The target is a carrier domain-containing protein from Actinomycetes, possibly a single domain of it: MQSETQSMIENVARKNLARVLESDVAPGDLDLDTDLAGDYGLTSLNKVVFLMSACDEAGVSLASFTEPDVAGMTTLREVTEALTRHAGEVA

The starting antibody Fv has heavy (HC) and light (LC) chains, each numbered sequentially: VH: QVQLVQSGAEVKKPGASVKVSCKAFGYTFTDSAIHWVRQAPGQGLEWVGWIIIRNGKTNYAQKFQGRVTMTRDTSISTAYMELSRLRSDDTAVYYCARDEINIDSMDIWGQGTMVTVSS VL: DIQMTQSPSSVSASVGDRVTIACRASESVGSDLNWYQQRPGKAPQLLIYAASNLHSGVPSRFSGSGSGTDFTLTINSLQPEDFATYYCQQSYSLKRTFGGGTKLEIK

This is the structural model for those sequences.
Amino acid sequence: MQSETQSMIENVARKNLARVLESDVAPGDLDLDTDLAGDYGLTSLNKVVFLMSACDEAGVSLASFTEPDVAGMTTLREVTEALTRHAGEVA
Amino acid sequence: QVQLVQSGAEVKKPGASVKVSCKAFGYTFTDSAIHWVRQAPGQGLEWVGWIIIRNGKTNYAQKFQGRVTMTRDTSISTAYMELSRLRSDDTAVYYCARDEINIDSMDIWGQGTMVTVSS
Amino acid sequence: DIQMTQSPSSVSASVGDRVTIACRASESVGSDLNWYQQRPGKAPQLLIYAASNLHSGVPSRFSGSGSGTDFTLTINSLQPEDFATYYCQQSYSLKRTFGGGTKLEIK
């Protein structure tokens, strides 16, 4: 059972990924477990664009993540979980 | 038609700073990133850093952290690299290169700017 | 940082030869490996992106292969204009790194 915070962050991540991919796929149709780079074609620099906008909208600082942290977030699920953890830490 | 044009050669003394410009032509500048890559005489290519033009986010090679600043002015389609506290081993040709951000490669290069640091 | 090692550091070959240049990453970079050509006195030019894709305008005698840590650039039927230094570069990490280069000399 997801919290209201986690659901909001998932929707933020979906919206921002869809925007960066410039895809006709609706945010709700993006698969949480699909590989961002290999299957969605998210380049490393577009991943930075995606994460900056998602962090900003979720109220999380991108500075909370090291470069290995960014490399390790390879799916929307992992991004959502990481953003949710950092949003909860300030609470 | 797509090209990057860099500012002219610079001669600097140790301890000074240099700012190299890179003007973009023939494409939508804000859809790209710009890398800076240097090459000391007779040596290989060394990545200095990148800047994502849309949002100004930068990433620098660790050895330049604290000495390099990359900026852009989207109103004139120009990227800049400033390197401070110069020393003789900073003597190199400095290239700017476009990353067509959807392919993660440096597909268009400027002509290079020679920066010579000597006492 | 991901270290990129090229071999050989130089090679001499004749026009018409097949030349192979190797690039090894210190850790997996998937297919995020680019190849560049630099002719003497000129800026580098992109040859191959994402391990095996020819950049627009690059002759078909150039090809790239490999994934993970081991990559190869092959030049079939070497031409005089192929006299240059070749660099691999990984784009898997946000911090890009280049190989040390391979100088191709035409006999």
């Amino acid at each position: 059972m997801q919290s209201e915070t986690q659901s909001m962050i998932e929707n933020v991540a979906r919206k921002n990924l869809a925007r960066v991919l410039e895809s006709d796929v609706a945010p709700g149709d993006l698969d949480l477990d699909t590989d961002l780079a290999g299957d969605y074609g998210l380049t490393s620099l577009n991943k930075v664009v995606f994460l900056m906008s998602a962090c900003d909208e979720a109220g999380v600082s991108l500075a909370s993540f090291t470069e290995p942290d960014v490399a390790g977030m390879t799916t929307l699920r992992e991004v959502t979980e990481a953003l949710t953890r950092h949003a909860g830490e300030v609470a | 038609q797509v090209q990057l044009v860099q500012s002219g050669a610079e001669v600097k003394k140790p301890g000074a700073s240099v700012k190299v410009s890179c003007k973009a032509f023939g494409y939508t500048f804000t859809d790209s990133a710009i890398h800076w890559v240097r090459q000391a005489p007779g040596q290989g290519l060394e990545w200095v850093g990148w800047i994502i033009i849309r949002n100004g986010k930068t990433n620098y090679a660790q050895k330049f952290q604290g000495r390099v600043t990359m900026t852009r002015d989207t109103s004139i389609s120009t990227a800049y690299m400033e390197l401070s506290r110069l020393r003789s081993d900073d003597t190199a040709v400095y290239y700017c290169a476009r990353d067509e951000i959807n392919i993660d490669s440096m597909d268009i290069w400027g002509q290079g700017t020679m920066v010579t640091v000597s006492s | 940082d991901i270290q990129m090692t090229q071999s050989p550091s130089s090679v001499s070959a004749s026009v018409g030869d097949r030349v192979t240049i190797a690039c090894r990453a210190s850790e997996s970079v998937g297919s995020d490996l680019n190849w560049y050509q630099q002719r003497p006195g000129k800026a580098p030019q992109l040859l191959i992106y994402a391990a095996s894709n020819l950049h627009s305008g690059v002759p078909s005698r150039f090809s790239g292969s490999g994934s993970g840590t081991d990559f190869t650039l092959t030049i079939n039927s070497l031409q005089p204009e192929d006299f240059a230094t070749y660099y691999c570069q990984q784009s898997y990490s946000l911090k890009r790194t280049f190989g040390g280069g391979t100088k191709l000399e035409i006999k």

All structures and binding effects described here are computed predictions, not measurements.

With LC L94F in place, the binder is predicted to fall far short of the starting design, the initial reference. LC L94, in CDR-L3, rests against target S44, V48 and E67, whereas the phenylalanine variant cannot be placed reliably on the target. The rigid aromatic ring may be too bulky for the space that leucine fills. LC L94 stays.

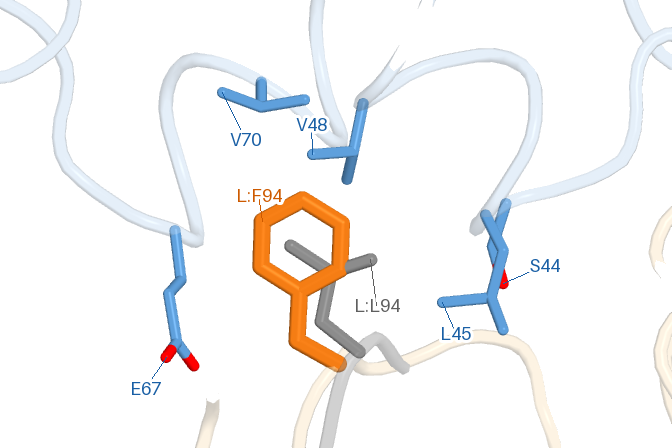
LC L94F near target S44, L45, V48, E67 and V70, with the old side chain gray, the new one orange and target residues blue. Dashes in these pictures mark polar contacts in a single prediction; the discussion ignores those that don't recur across predictions.

One would expect the HC I101L variant to bind the target more tightly than the reference. In CDR-H3, isoleucine makes a backbone hydrogen bond to target T43 and lies against L45 and N46. Leucine keeps the T43 bond and L45 contact but engages N46 through a backbone hydrogen bond, while LC K95 stops packing against target E67. Moving the branch point away from the main chain may let the loop settle into better bonding geometry. This variant becomes the reference.

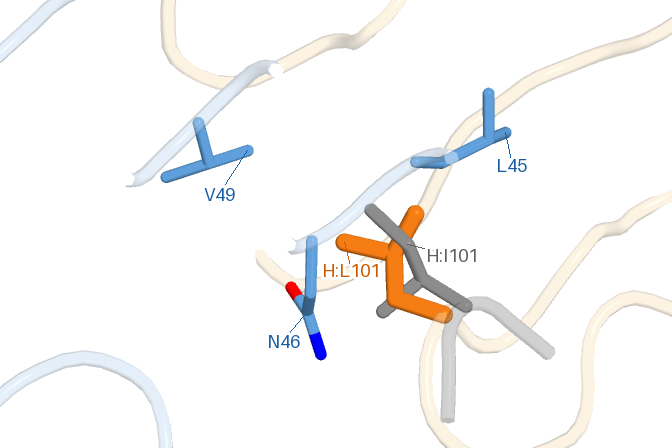
HC I101L beside target L45, N46 and V49.

Should HC N102P and LC R96K be made together, recognition of the target is predicted to deteriorate sharply. HC N102 only grazes target T43 and N46, while LC R96 hydrogen-bonds to target S44 and leans on L45. The variant yields no dependable binding geometry. Proline could distort CDR-H3 next to the backbone bonds of HC L101, but this pair alone cannot separate the two effects. Neither swap is kept.

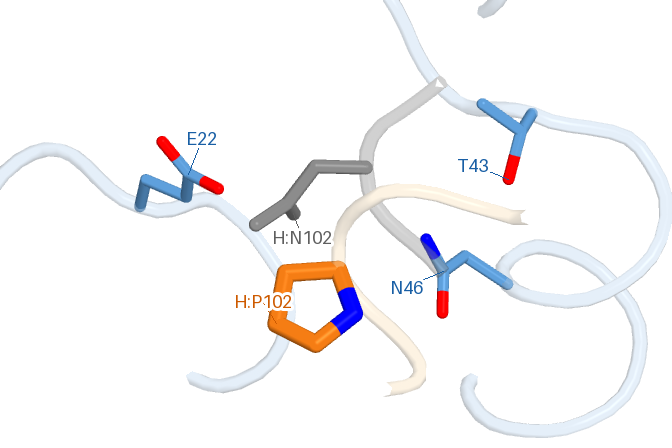
HC N102P with target E22, T43 and N46.

Introducing HC N55I and HC N102S increases the binder's predicted affinity. In CDR-H2, HC N55 contacts target M52, and isoleucine extends that contact to V49, plausibly because a hydrocarbon side chain suits this nonpolar helical surface. HC S102 remains as peripheral to target T43 and N46 as the asparagine it replaces. The contacts point toward HC I55, although neither swap is tested alone. Both enter the reference.

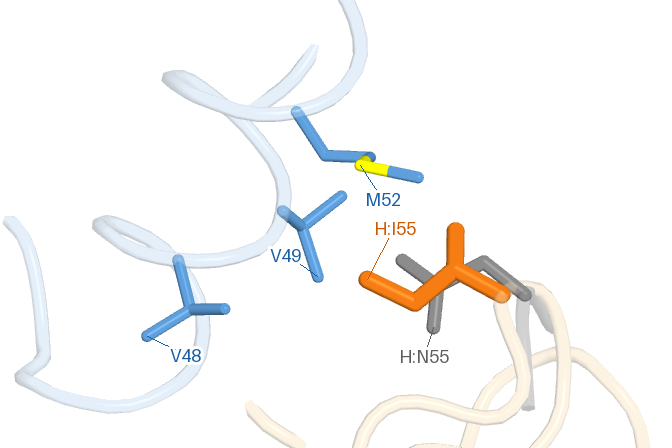
HC N55I alongside target V48, V49 and M52.

Modelling HC L101I with LC K95S suggests poorer binding. Restoring isoleucine trades the backbone hydrogen bond to target N46 for packing. In CDR-L3, serine replaces the salt bridge to target E67 with hydrogen bonding, partly through the backbone, and LC S93 also bonds to E67. These additions apparently fail to offset what is lost, though the reversal at HC 101 could explain the decline by itself. The reference is unchanged.

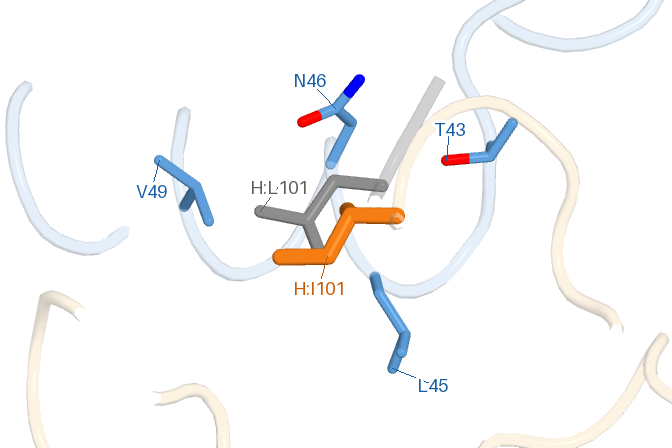
HC L101I among target T43, L45, N46 and V49.

With HC K57A and LC R96P in place, the modelled binder appears to underperform the reference. HC K57 merely brushes target V48 and L62, and alanine retains only a faint contact with V48. Proline gives up the arginine's hydrogen bond to target S44 and its contact with L45. Elsewhere, HC N59 loses its bond to target E67, and HC D104 no longer packs against target S44. Proline seems the likelier cause, but the swaps are not separated, and both are dropped.

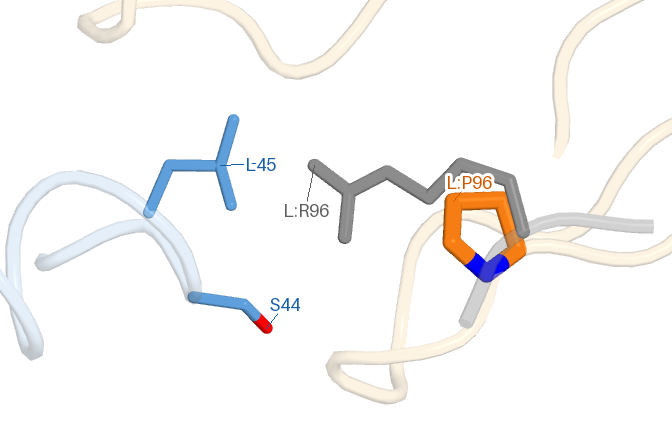
LC R96P next to target S44 and L45.

One would expect the variant combining HC L101N and HC D104R to bind far more weakly than the reference. HC L101 covers target L45, while HC D104 sits against target T43 and S44 and hydrogen-bonds to S44, including its backbone. No trustworthy complex emerges after the swaps. Asparagine removes nonpolar surface, and arginine puts a long cationic donor in place of a short anionic acceptor, so either could be disruptive. Neither is carried forward.

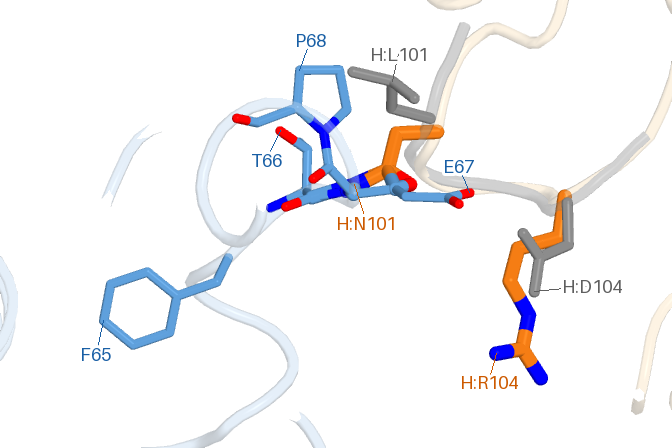
HC L101N and HC D104R, with the old binder overlaid on the new pose, near target F65, T66, E67 and P68.

Should HC N59Y and HC L101W be made, predicted recognition deteriorates severely. In the reference, HC N59 hydrogen-bonds to target E67, and HC L101 combines backbone bonds to target T43 and N46 with packing against L45. The variant's placement is too uncertain to assign contacts. Either aromatic ring might crowd a site that accommodates a smaller side chain. The reference stands.

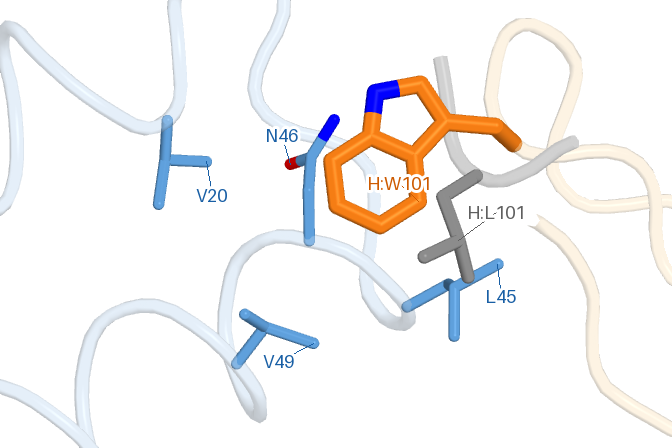
HC L101W with target V20, L45, N46 and V49.

Introducing HC D99Y greatly decreases computed affinity. HC D99, in CDR-H3, lies against target L45, and with tyrosine there the model finds no convincing bound arrangement. Although a ring might seem a better partner for leucine than a carboxylate does, space may be limited, or aspartate may help to shape the loop. HC D99 is retained.

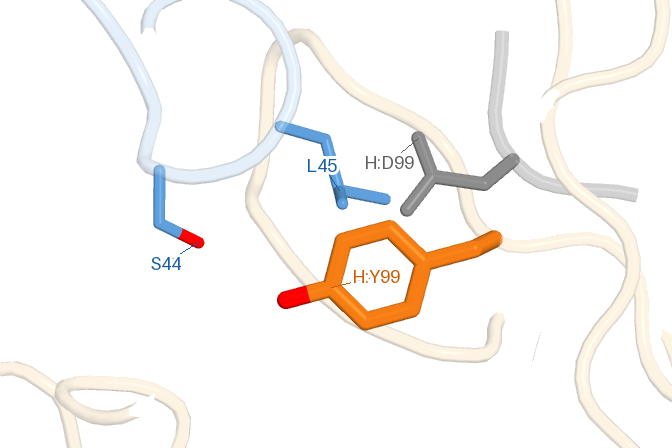
HC D99Y beside target S44 and L45.

Modelling HC K57V suggests better binding to the target. The CDR-H2 lysine only skims target V48 and L62, whereas valine packs against V48. A compact nonpolar side chain probably covers this hydrophobic spot more effectively than a flexible, charged one, and it reaches farther than the alanine tried earlier. The swap joins the reference.

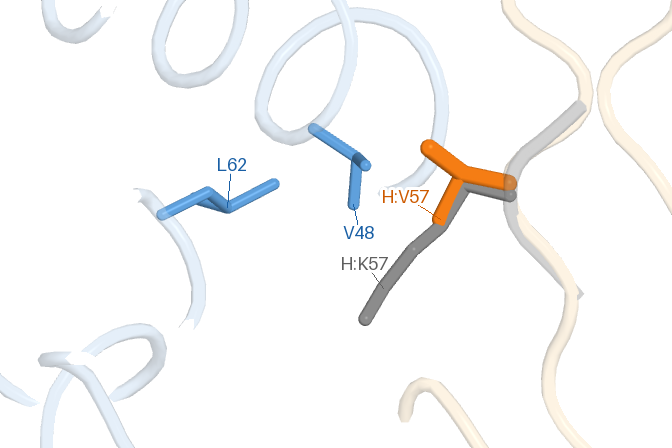
HC K57V near target V48 and L62.

With HC L101D in place, the binder is predicted to underperform the reference by a wide margin. Aspartate preserves the backbone hydrogen bonds to target T43 and N46 but loses the packing against L45, and a new contact between HC V57 and target M52 does not compensate. The backbone bonds therefore seem insufficient on their own, and a charge beside target L45 is probably costly to strip of water. HC L101 remains.

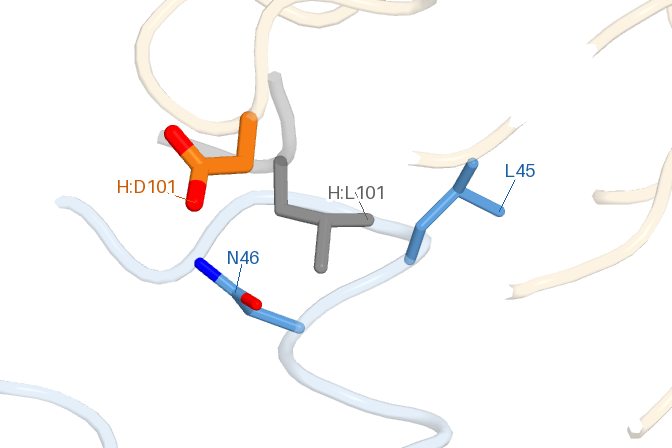
HC L101D next to target L45 and N46.

One would expect the variant carrying HC W50Y and LC Y92K to bind about as tightly as the reference. Tryptophan in CDR-H2 spans target L45 and V48, while the smaller tyrosine reaches only L45. LC Y92 has a marginal contact with target S44, and lysine makes no lasting contact. An aromatic ring over target L45 may suffice when other residues cover V48. Neither swap is adopted.

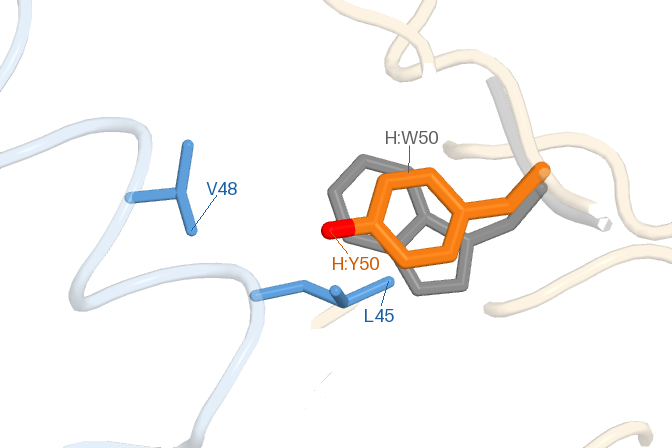
HC W50Y alongside target L45 and V48.

Should LC R96K be made alone, recognition is predicted to continue essentially unaltered. Lysine keeps the hydrogen bond to target S44, although the contact with target L45 disappears, as does the packing of HC D104 against target S44. A flexible cationic donor thus appears adequate here. This implicates HC N102P in the earlier pairing, with the caveat that the reference has since changed. LC R96 is kept.

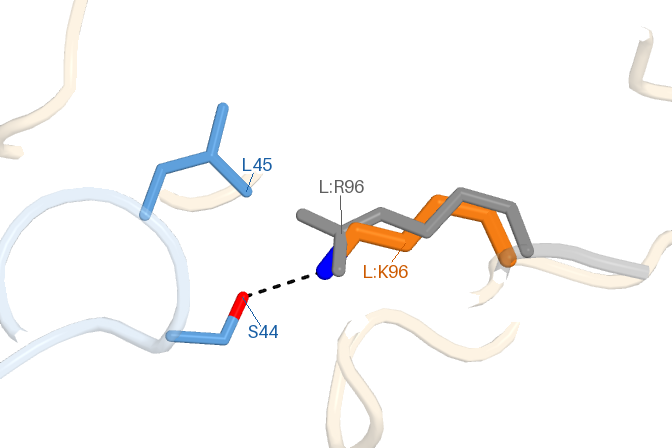
LC R96K with target S44 and L45.

Introducing HC N59S leaves predicted affinity about the same. Serine, like asparagine, hydrogen-bonds to target E67 from CDR-H2, and LC L94 gains a contact with target V70 without evident benefit. Either small polar side chain seems able to satisfy the carboxylate. The reference keeps HC N59.

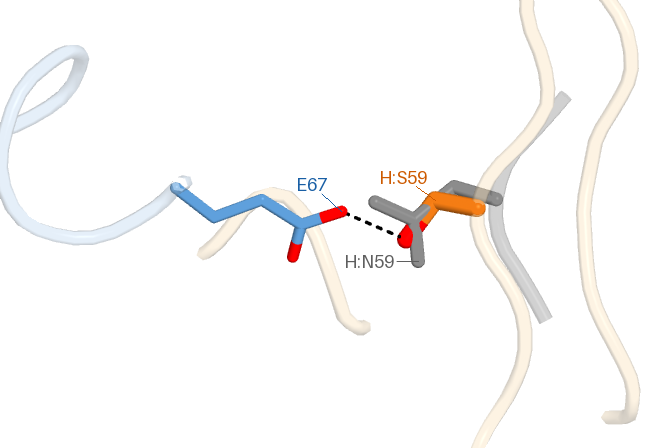
HC N59S beside target E67.

Modelling LC R96Y suggests poorer binding to the target. Like arginine, tyrosine hydrogen-bonds to target S44 and rests on L45. LC S91 adds a backbone bond to target S44 and LC L94 reaches target V70, while HC D104 loses its packing against target S44. Because lysine causes the same loss without penalty, the contacts do not explain the decline, which may reflect the missing positive charge or the ring's rigidity. The swap is set aside.

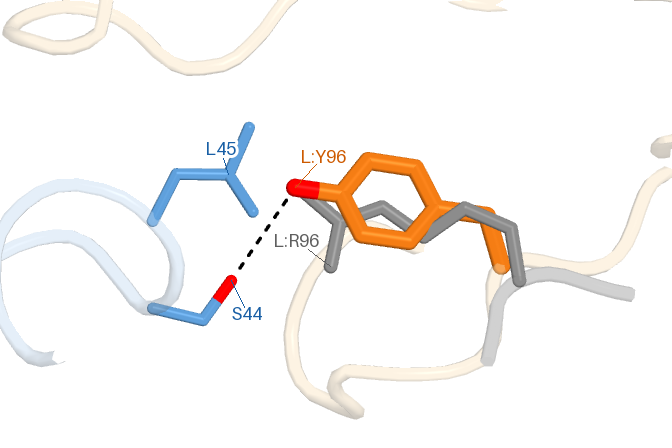
LC R96Y near target S44 and L45.

The best design overall carries HC N55I, K57V, I101L and N102S with an unchanged LC, and is predicted to bind far better than the starting design through a confidently modelled interface: VH: QVQLVQSGAEVKKPGASVKVSCKAFGYTFTDSAIHWVRQAPGQGLEWVGWIIIRIGVTNYAQKFQGRVTMTRDTSISTAYMELSRLRSDDTAVYYCARDELSIDSMDIWGQGTMVTVSS VL: DIQMTQSPSSVSASVGDRVTIACRASESVGSDLNWYQQRPGKAPQLLIYAASNLHSGVPSRFSGSGSGTDFTLTINSLQPEDFATYYCQQSYSLKRTFGGGTKLEIK

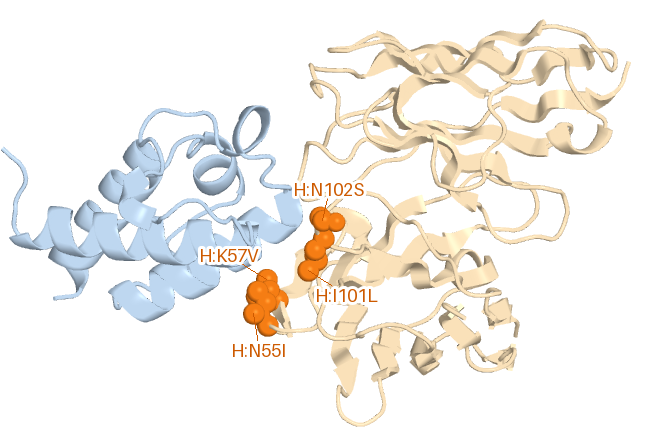
The whole final complex, with the target pale blue, the binder pale orange and side chains that differ from the start shown as orange spheres.

The predictions favor a binder that covers the helical patch of target L45, V48, V49 and M52 with fitted nonpolar side chains. These are an aromatic ring at HC 50, aliphatic residues at HC 52, 55 and 57, and leucine at LC 94 and HC 101, where it is preferred to isoleucine. Around that patch, the favored design makes backbone hydrogen bonds from HC 101 to target T43 and N46, and meets target S44 with HC D104 and arginine or lysine at LC 96. Target E67 pairs with LC K95 and a small donor, asparagine or serine, at HC 59.

The predictions argue against phenylalanine at LC 94, tyrosine at HC 99 or LC 96, and aspartate at HC 101. They also disfavor proline at HC 102 or LC 96, arginine at HC 104, tyrosine at HC 59, and asparagine or tryptophan at HC 101, though less certainly, since these appear only in paired swaps. Overall, they favor modest additions of nonpolar contact that leave the surrounding hydrogen bonds intact.